# Minibinder variants against a DUF2288 domain-containing protein

The target is a DUF2288 domain-containing protein from Gammaproteobacteria.

Target sequence: MSDEPVELNAAELRQKLNLETGQLPWSELQRHFARGVVVVADSQLDLIEVAAAFAEDDKTRIEQWIQHKQLARANDEHALNWSEQQPDFWSVVVAPWVIVQEITRH

Starting binder sequence: MLRELFKILKEIYKILFEKFKEIDYPENTINQIKNDIETIENIIKHPSPESLEHLIKLIIRAIGLAIELEKEIERQENQ

In silico complex, binder last:
Amino acid sequence: MSDEPVELNAAELRQKLNLETGQLPWSELQRHFARGVVVVADSQLDLIEVAAAFAEDDKTRIEQWIQHKQLARANDEHALNWSEQQPDFWSVVVAPWVIVQEITRH
Amino acid sequence: MLRELFKILKEIYKILFEKFKEIDYPENTINQIKNDIETIENIIKHPSPESLEHLIKLIIRAIGLAIELEKEIERQENQ
């Protein structure tokens, strides 16, 4: 038994986030988009590193990704394109955010 | 016992990793497989009461990846 709380180390956090990552189609993501909580990560980013930055409240990394247009809140143009293409996404929840990457073969 | 199952699953994930790389699948899926391999390695080093639950989840994910791999190979062969 443990007498003291144990903080998640960097590897344990990433393990947790990776195990919580799932796939969902646009039809399932759409409800989260309607709530305004979908965040889109560029396909070149490692989704788990993005999720970890949100979990660690690493504002500097998040702001850098936004500045380089690698991370953005989903907008109506995203939703329109996704309605046409019907893609699947890798997704992980870091409340209140649903962080997604479009699975593309290109 | 449980550790041996994770070692087998890790080898399955390594095969998936190489196969997805061979067909030039998108980098984000390849990154997820890499993260799965690292997760399995960490579980082997630091087993926990949740290890069985994690094993089942990772097996289900591996099945989904194998199905996706088969679909993509068939798509490429059919042009």

All structures and outcomes here are computed predictions, and none has been tested in the laboratory.

Variant 1. N42Y changes a residue in the binder's second helix that hydrogen bonds to target Gln15. Predicted binding is improved over the starting design. Tyr42 lies against target Ala11, Glu12 and Gln15 and hydrogen bonds to Glu12, while binder Asn35 and Thr39 gain hydrogen bonds to target Asn18 and Gln15, respectively. The ring probably helps by covering more of the target helix. This variant becomes the baseline, the design on which further mutations are made and judged.

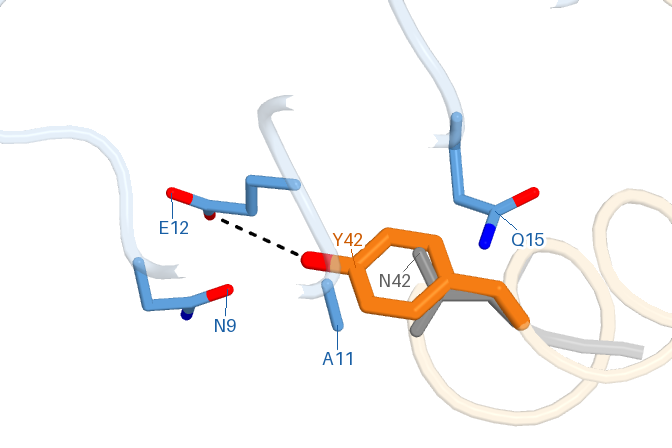
N42Y, with the old side chain in gray, the new one in orange, and target Asn9, Ala11, Glu12 and Gln15 in blue. Here and below, any dashes link polar atoms that lie close in one sampled model; the description keeps to bonds found in a majority of the models.

Variant 2. E27A shortens a second-helix glutamate that only grazes target Ser43. The variant is expected to be a stronger binder. Ala27 rests against target Gln44, and binder Arg61 gains a hydrogen bond to the side chain of target Asn18. A small, uncharged residue may settle more easily against this target loop. E27A joins N42Y in the baseline.

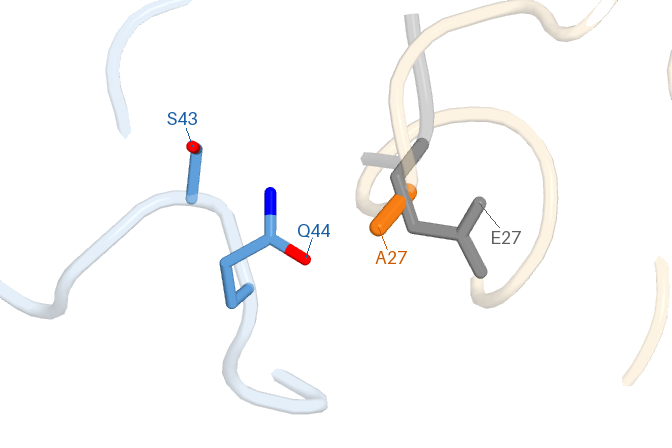
E27A beside target Ser43 and Gln44.

Variant 3. N35Y replaces a second-helix asparagine that hydrogen bonds to target Asp46, touches Ile48 and bonds through its own backbone to Asn18. Predicted binding is greatly reduced, and the baseline keeps Asn35. The variant cannot be placed reliably on the target, so its contacts are unknown. Tyrosine may be too large for a site that suits a compact amide.

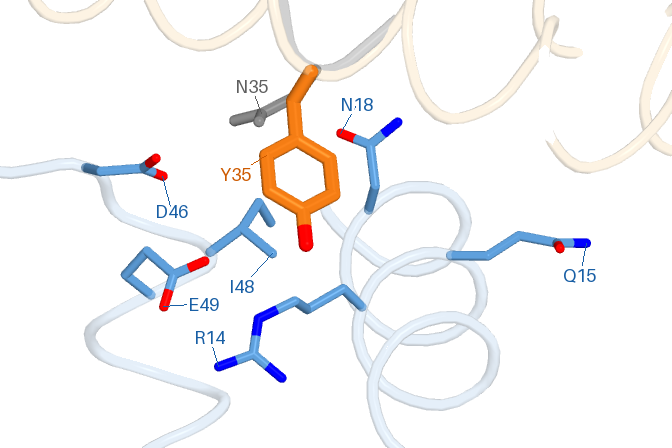
N35Y with target Arg14, Gln15, Asn18, Asp46, Ile48 and Glu49.

Variant 4. T39N alters a second-helix threonine that hydrogen bonds to target Gln15 and Asn18 and nestles against Gln15 and Leu19. The mutation is predicted to be very harmful and is dropped. No dependable bound arrangement emerges. Asparagine is also polar, so the site probably depends on threonine's particular shape, with a hydroxyl and a methyl group held close to the backbone.

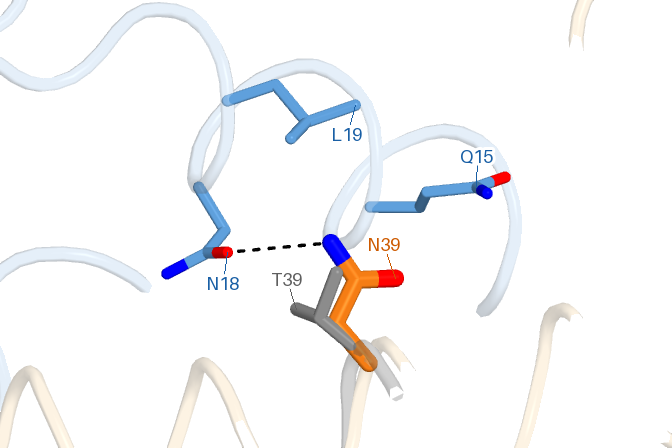
T39N beside target Gln15, Asn18 and Leu19.

Variant 5. R61Y is in the binder's third helix, where arginine hydrogen bonds to the backbone of target Asn18 and Thr21 and to the Asn18 side chain. A weaker binder is expected, so Arg61 stays. Tyr61 leans on target Trp90 instead, while binder Gln32 bonds to target Asn18 and binder Lys57 to the backbone of target Thr21. These additions apparently cannot replace the network around arginine's guanidinium group.

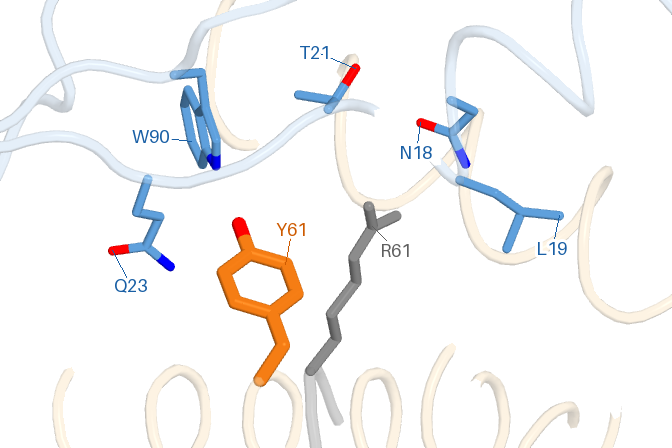
R61Y with target Asn18, Leu19, Thr21, Gln23 and Trp90.

Variant 6. K57R exchanges one positive residue for another in the third helix, where lysine hydrogen bonds to the backbone of target Leu19. Predicted binding is reduced, and the baseline is unchanged. Arg57 bonds to the backbone of target Thr21 instead, and binder Arg61 loses its bond to the target Asn18 side chain. The bulkier group may disturb Arg61, one helical turn away.

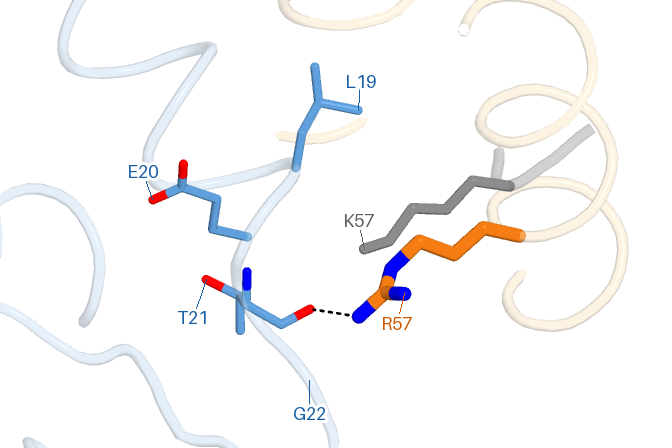
K57R near target Leu19, Glu20, Thr21 and Gly22.

Variant 7. Y42K puts lysine in place of the binder tyrosine that lies against target Glu12 and Gln15. This is expected to be a much weaker binder, and Tyr42 is retained. The modelled complex is too uncertain to assign contacts. Although lysine could in principle pair with target Glu12, a flexible chain probably lacks the broad packing surface of the ring.

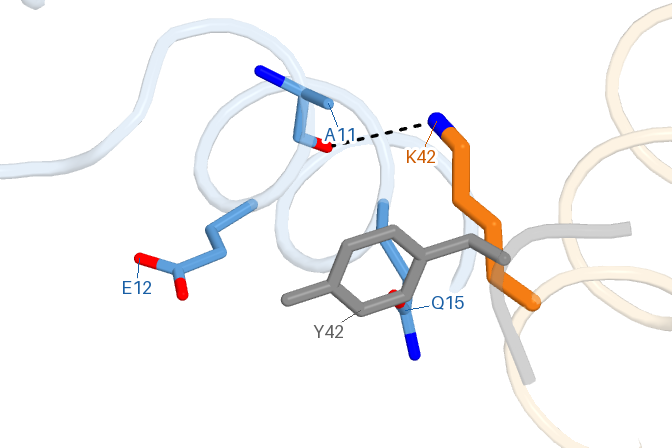
Y42K beside target Ala11, Glu12 and Gln15.

Variant 8. T39Y introduces an aromatic ring where binder Thr39 meets target Gln15, Asn18 and Leu19. Predicted binding falls sharply, and the mutation is not kept. No trustworthy placement on the target is found. Tyrosine retains a hydroxyl but carries it much farther from the backbone, and its ring is likely to crowd the target helix.

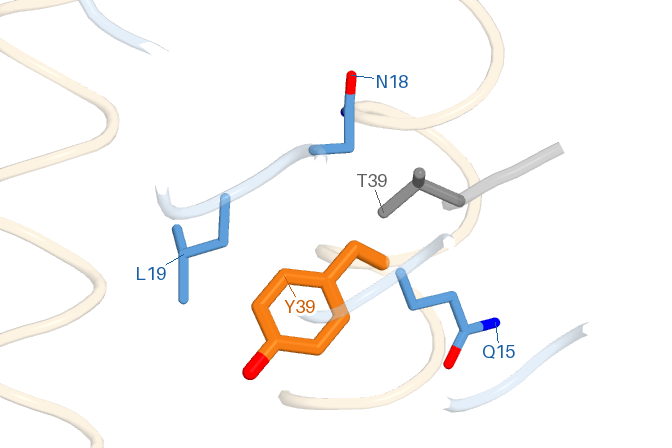
T39Y with target Gln15, Asn18 and Leu19.

Variant 9. R61K keeps the charge of the binder arginine that hydrogen bonds to target Asn18 and Thr21. The mutation is predicted to be harmful and is set aside. Lys61 rests on target Trp90 without those hydrogen bonds, much as Tyr61 does. Positive charge alone seems insufficient, and arginine's reach and spread of hydrogen bond donors are the likelier requirement.

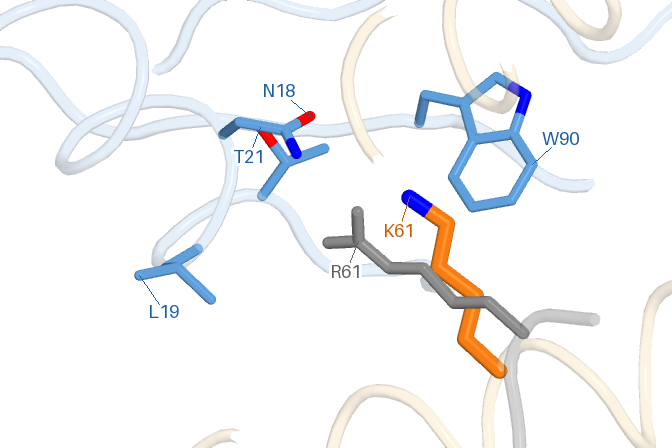
R61K near target Asn18, Leu19, Thr21 and Trp90.

Variant 10. Y25E changes a binder loop residue that lightly brushes target Thr104, Arg105 and His106. Predicted binding is essentially unchanged, and Tyr25 stays in the baseline. Glu25 forms a salt bridge with target Arg105. Near the end of the target chain, such a pair may be too mobile or too exposed to water to give a net gain.

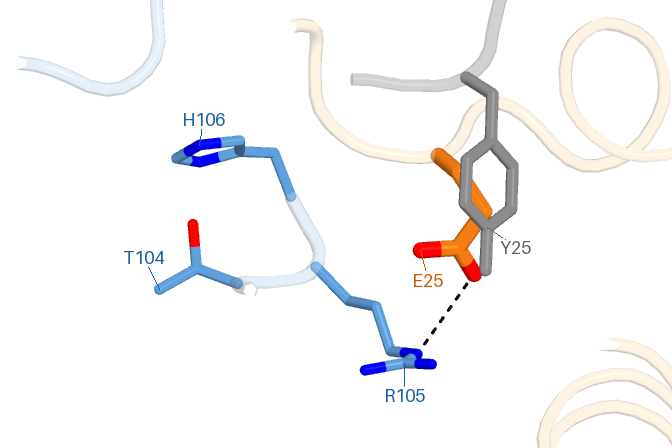
Y25E beside target Thr104, Arg105 and His106.

Variant 11. D36L puts a hydrophobic side chain in place of a second-helix aspartate that hydrogen bonds to target Asn18. The variant is expected to be a far weaker binder, so Asp36 remains. Its position on the target is unresolved. Leucine branches like aspartate, but its side chain cannot accept a hydrogen bond, which would probably leave the target amide short of a partner.

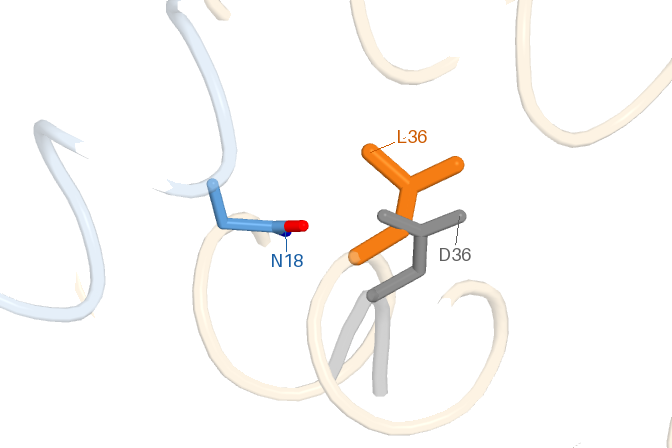
D36L, laid onto the baseline's pose, with target Asn18.

Variant 12. T39M places a long, flexible side chain where binder Thr39 bonds to target Gln15 and Asn18 and touches Leu19. Predicted binding is greatly reduced, and the mutation is discarded. There is no reliable complex to inspect. Asparagine, tyrosine and methionine differ widely in chemistry yet fare alike, suggesting a tight site suited to threonine's small size and hydroxyl position.

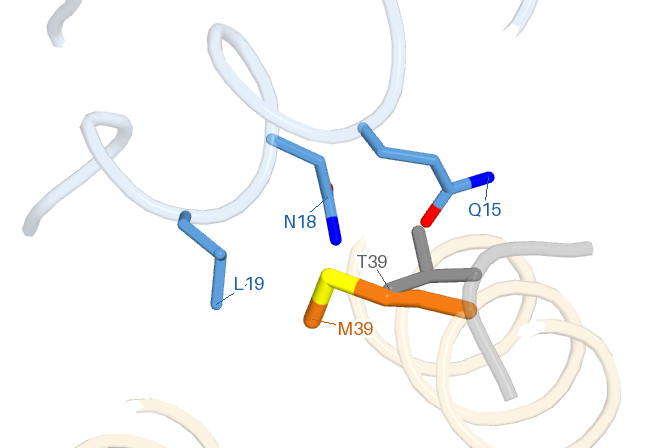
T39M near target Gln15, Asn18 and Leu19.

Variant 13. Y25I puts a branched aliphatic residue in the binder loop, where tyrosine skims target Thr104, Arg105 and His106. The mutation is predicted to be harmless but offers no clear gain, and it is not carried forward. Ile25 makes no lasting contact with the target. Together with Y25E, this suggests that the side chain here contributes little.

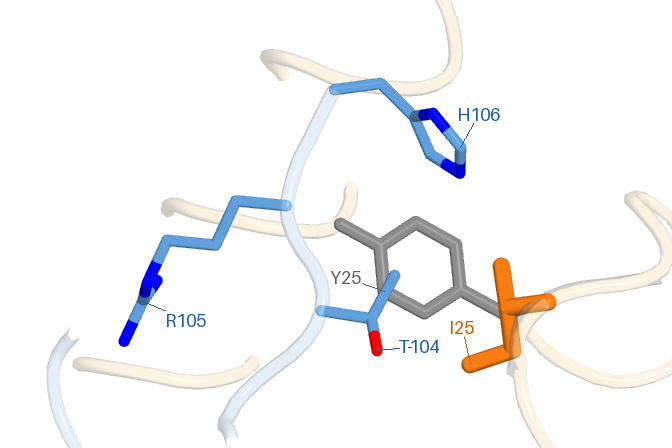
Y25I with target Thr104, Arg105 and His106.

Variant 14. Q32I replaces a second-helix glutamine in marginal contact with target Asn18, Thr21 and Trp90. Predicted binding is about the same, and Gln32 is kept. Ile32 sits against target Trp90, to which binder Thr29 gains a hydrogen bond. However, binder Asn35 trades its backbone bond to target Asn18 for simple packing, and binder Thr39 loses its bonds to target Gln15. The gains and losses may cancel.

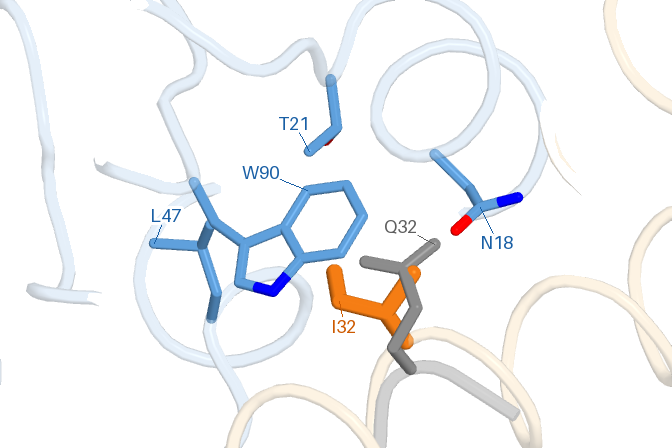
Q32I beside target Asn18, Thr21, Leu47 and Trp90.

Variant 15. N28R changes an asparagine early in the second helix that hydrogen bonds to the backbone of target Glu102 and shares a backbone-to-backbone bond with target Ser43. The mutation is predicted to be severely harmful and is left out. No convincing binding mode is obtained. The backbone bond implies that the chains come close here, perhaps leaving room for a short amide but not for arginine.

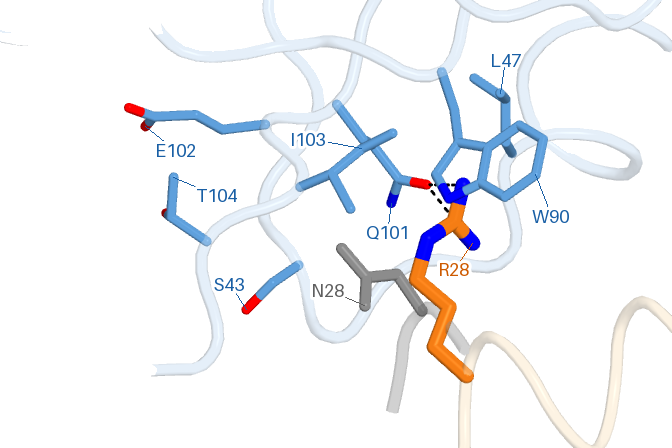
N28R with target Ser43, Leu47, Trp90, Gln101, Glu102, Ile103 and Thr104.

Variant 16. L65F enlarges a third-helix leucine that has no persistent target contact in the baseline. The mutation is predicted to be helpful. Phe65 packs against target Trp90, and binder Pro26 gains contact with target His106. The larger, flat side chain probably reaches the tryptophan ring more consistently than leucine does. L65F is added to the baseline.

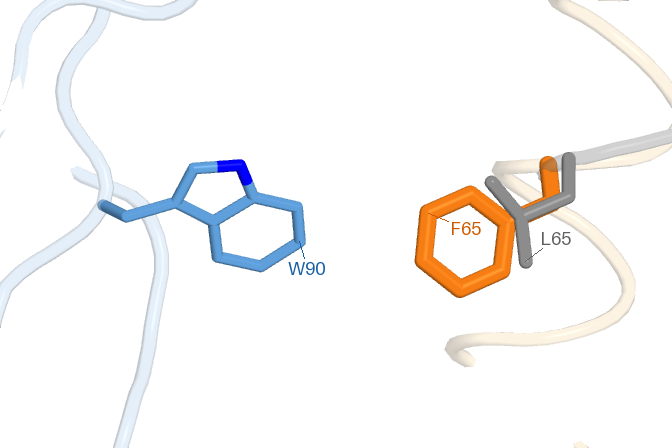
L65F beside target Trp90.

Variant 17. N35Y is now made on the baseline containing Phe65, where binder Asn35 still bonds to target Asn18 and Asp46 and touches Ile48. A much weaker binder is again expected, and Asn35 stays. This time contacts can be assigned: Tyr35 lies against all of these target residues and hydrogen bonds to Asp46, but its backbone bond to Asn18 is gone. Q32I loses that same bond with little effect, so the contacts do not explain the size of the drop. Strain from fitting the ring is one possibility.

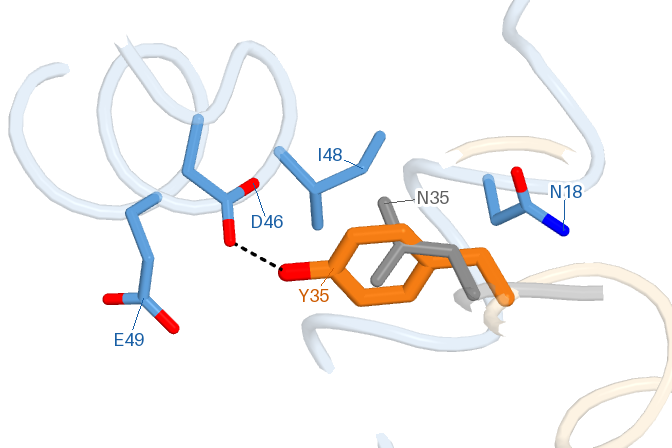
N35Y near target Asn18, Asp46, Ile48 and Glu49.

Variant 18. N31D gives a negative charge to a second-helix position that is only loosely in touch with target Gln44, Leu45 and Asp46. Predicted binding is reduced, and the mutation is not adopted. Asp31 sits against target Asp46, so repulsion between the carboxylates is the likely cause. Elsewhere, binder Asn28 gains packing with target Ser43, and binder Pro26 loses contact with target His106.

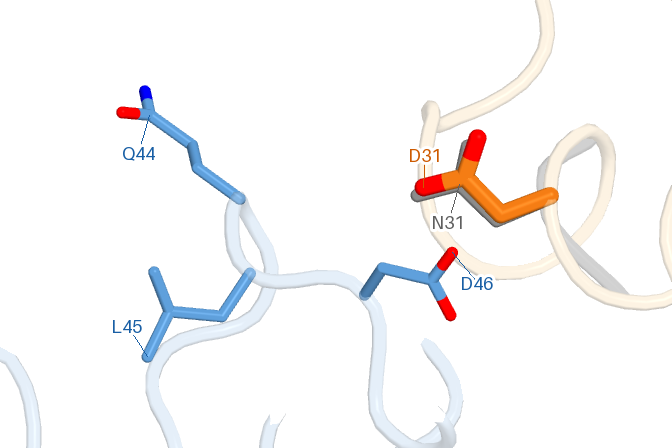
N31D with target Gln44, Leu45 and Asp46.

The best design overall is N42Y+E27A+L65F. It is expected to be a much stronger binder than the starting design, and its interface is predicted with confidence.

Final binder sequence: MLRELFKILKEIYKILFEKFKEIDYPANTINQIKNDIETIEYIIKHPSPESLEHLIKLIIRAIGFAIELEKEIERQENQ

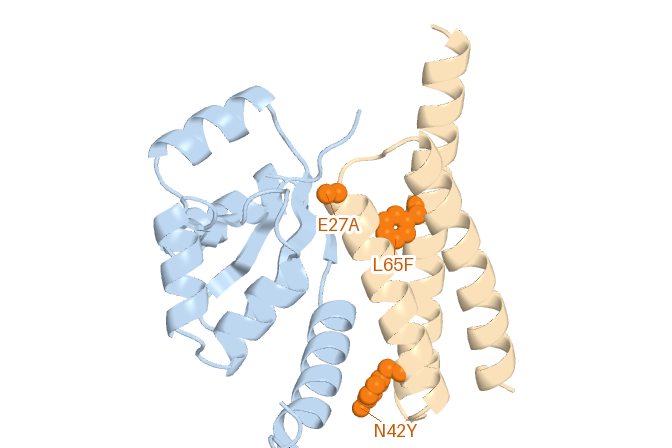
The whole final complex, with the target in pale blue, the binder in pale orange and the side chains that differ from the start as orange spheres.

The predictions favor a binder that meets target Gln15, Asn18, Leu19 and Thr21 with closely fitted polar groups. On the binder's second helix, this means a small hydroxyl-bearing residue at Thr39 and a hydrogen bond acceptor at Asp36. On the third, Lys57 and Arg61 donate hydrogen bonds to the target backbone, and lysine and arginine are not interchangeable at either site. Compact amides at binder Asn28 and Asn35 extend the interface to the backbone of target Glu102 and to target Asp46. Binder His54 and Leu58 cover target Leu19, while binder Glu68, Glu72 and Arg75 meet target Arg105 or His106, although no variant tests these positions.

Around this polar center, the predictions favor aromatic rings at binder position 42, against target Glu12 and Gln15, and at position 65, against target Trp90. They also prefer a small, neutral alanine to glutamate at binder position 27, beside target Gln44. Binder positions 25 and 32 tolerate the mutations tried, but their new contacts bring no predicted gain. The changes to avoid in the binder are larger side chains at 28, 35 and 39, a hydrophobic residue at 36, lysine in place of the ring at 42, loss of arginine at 61, and a negative charge at 31 next to target Asp46.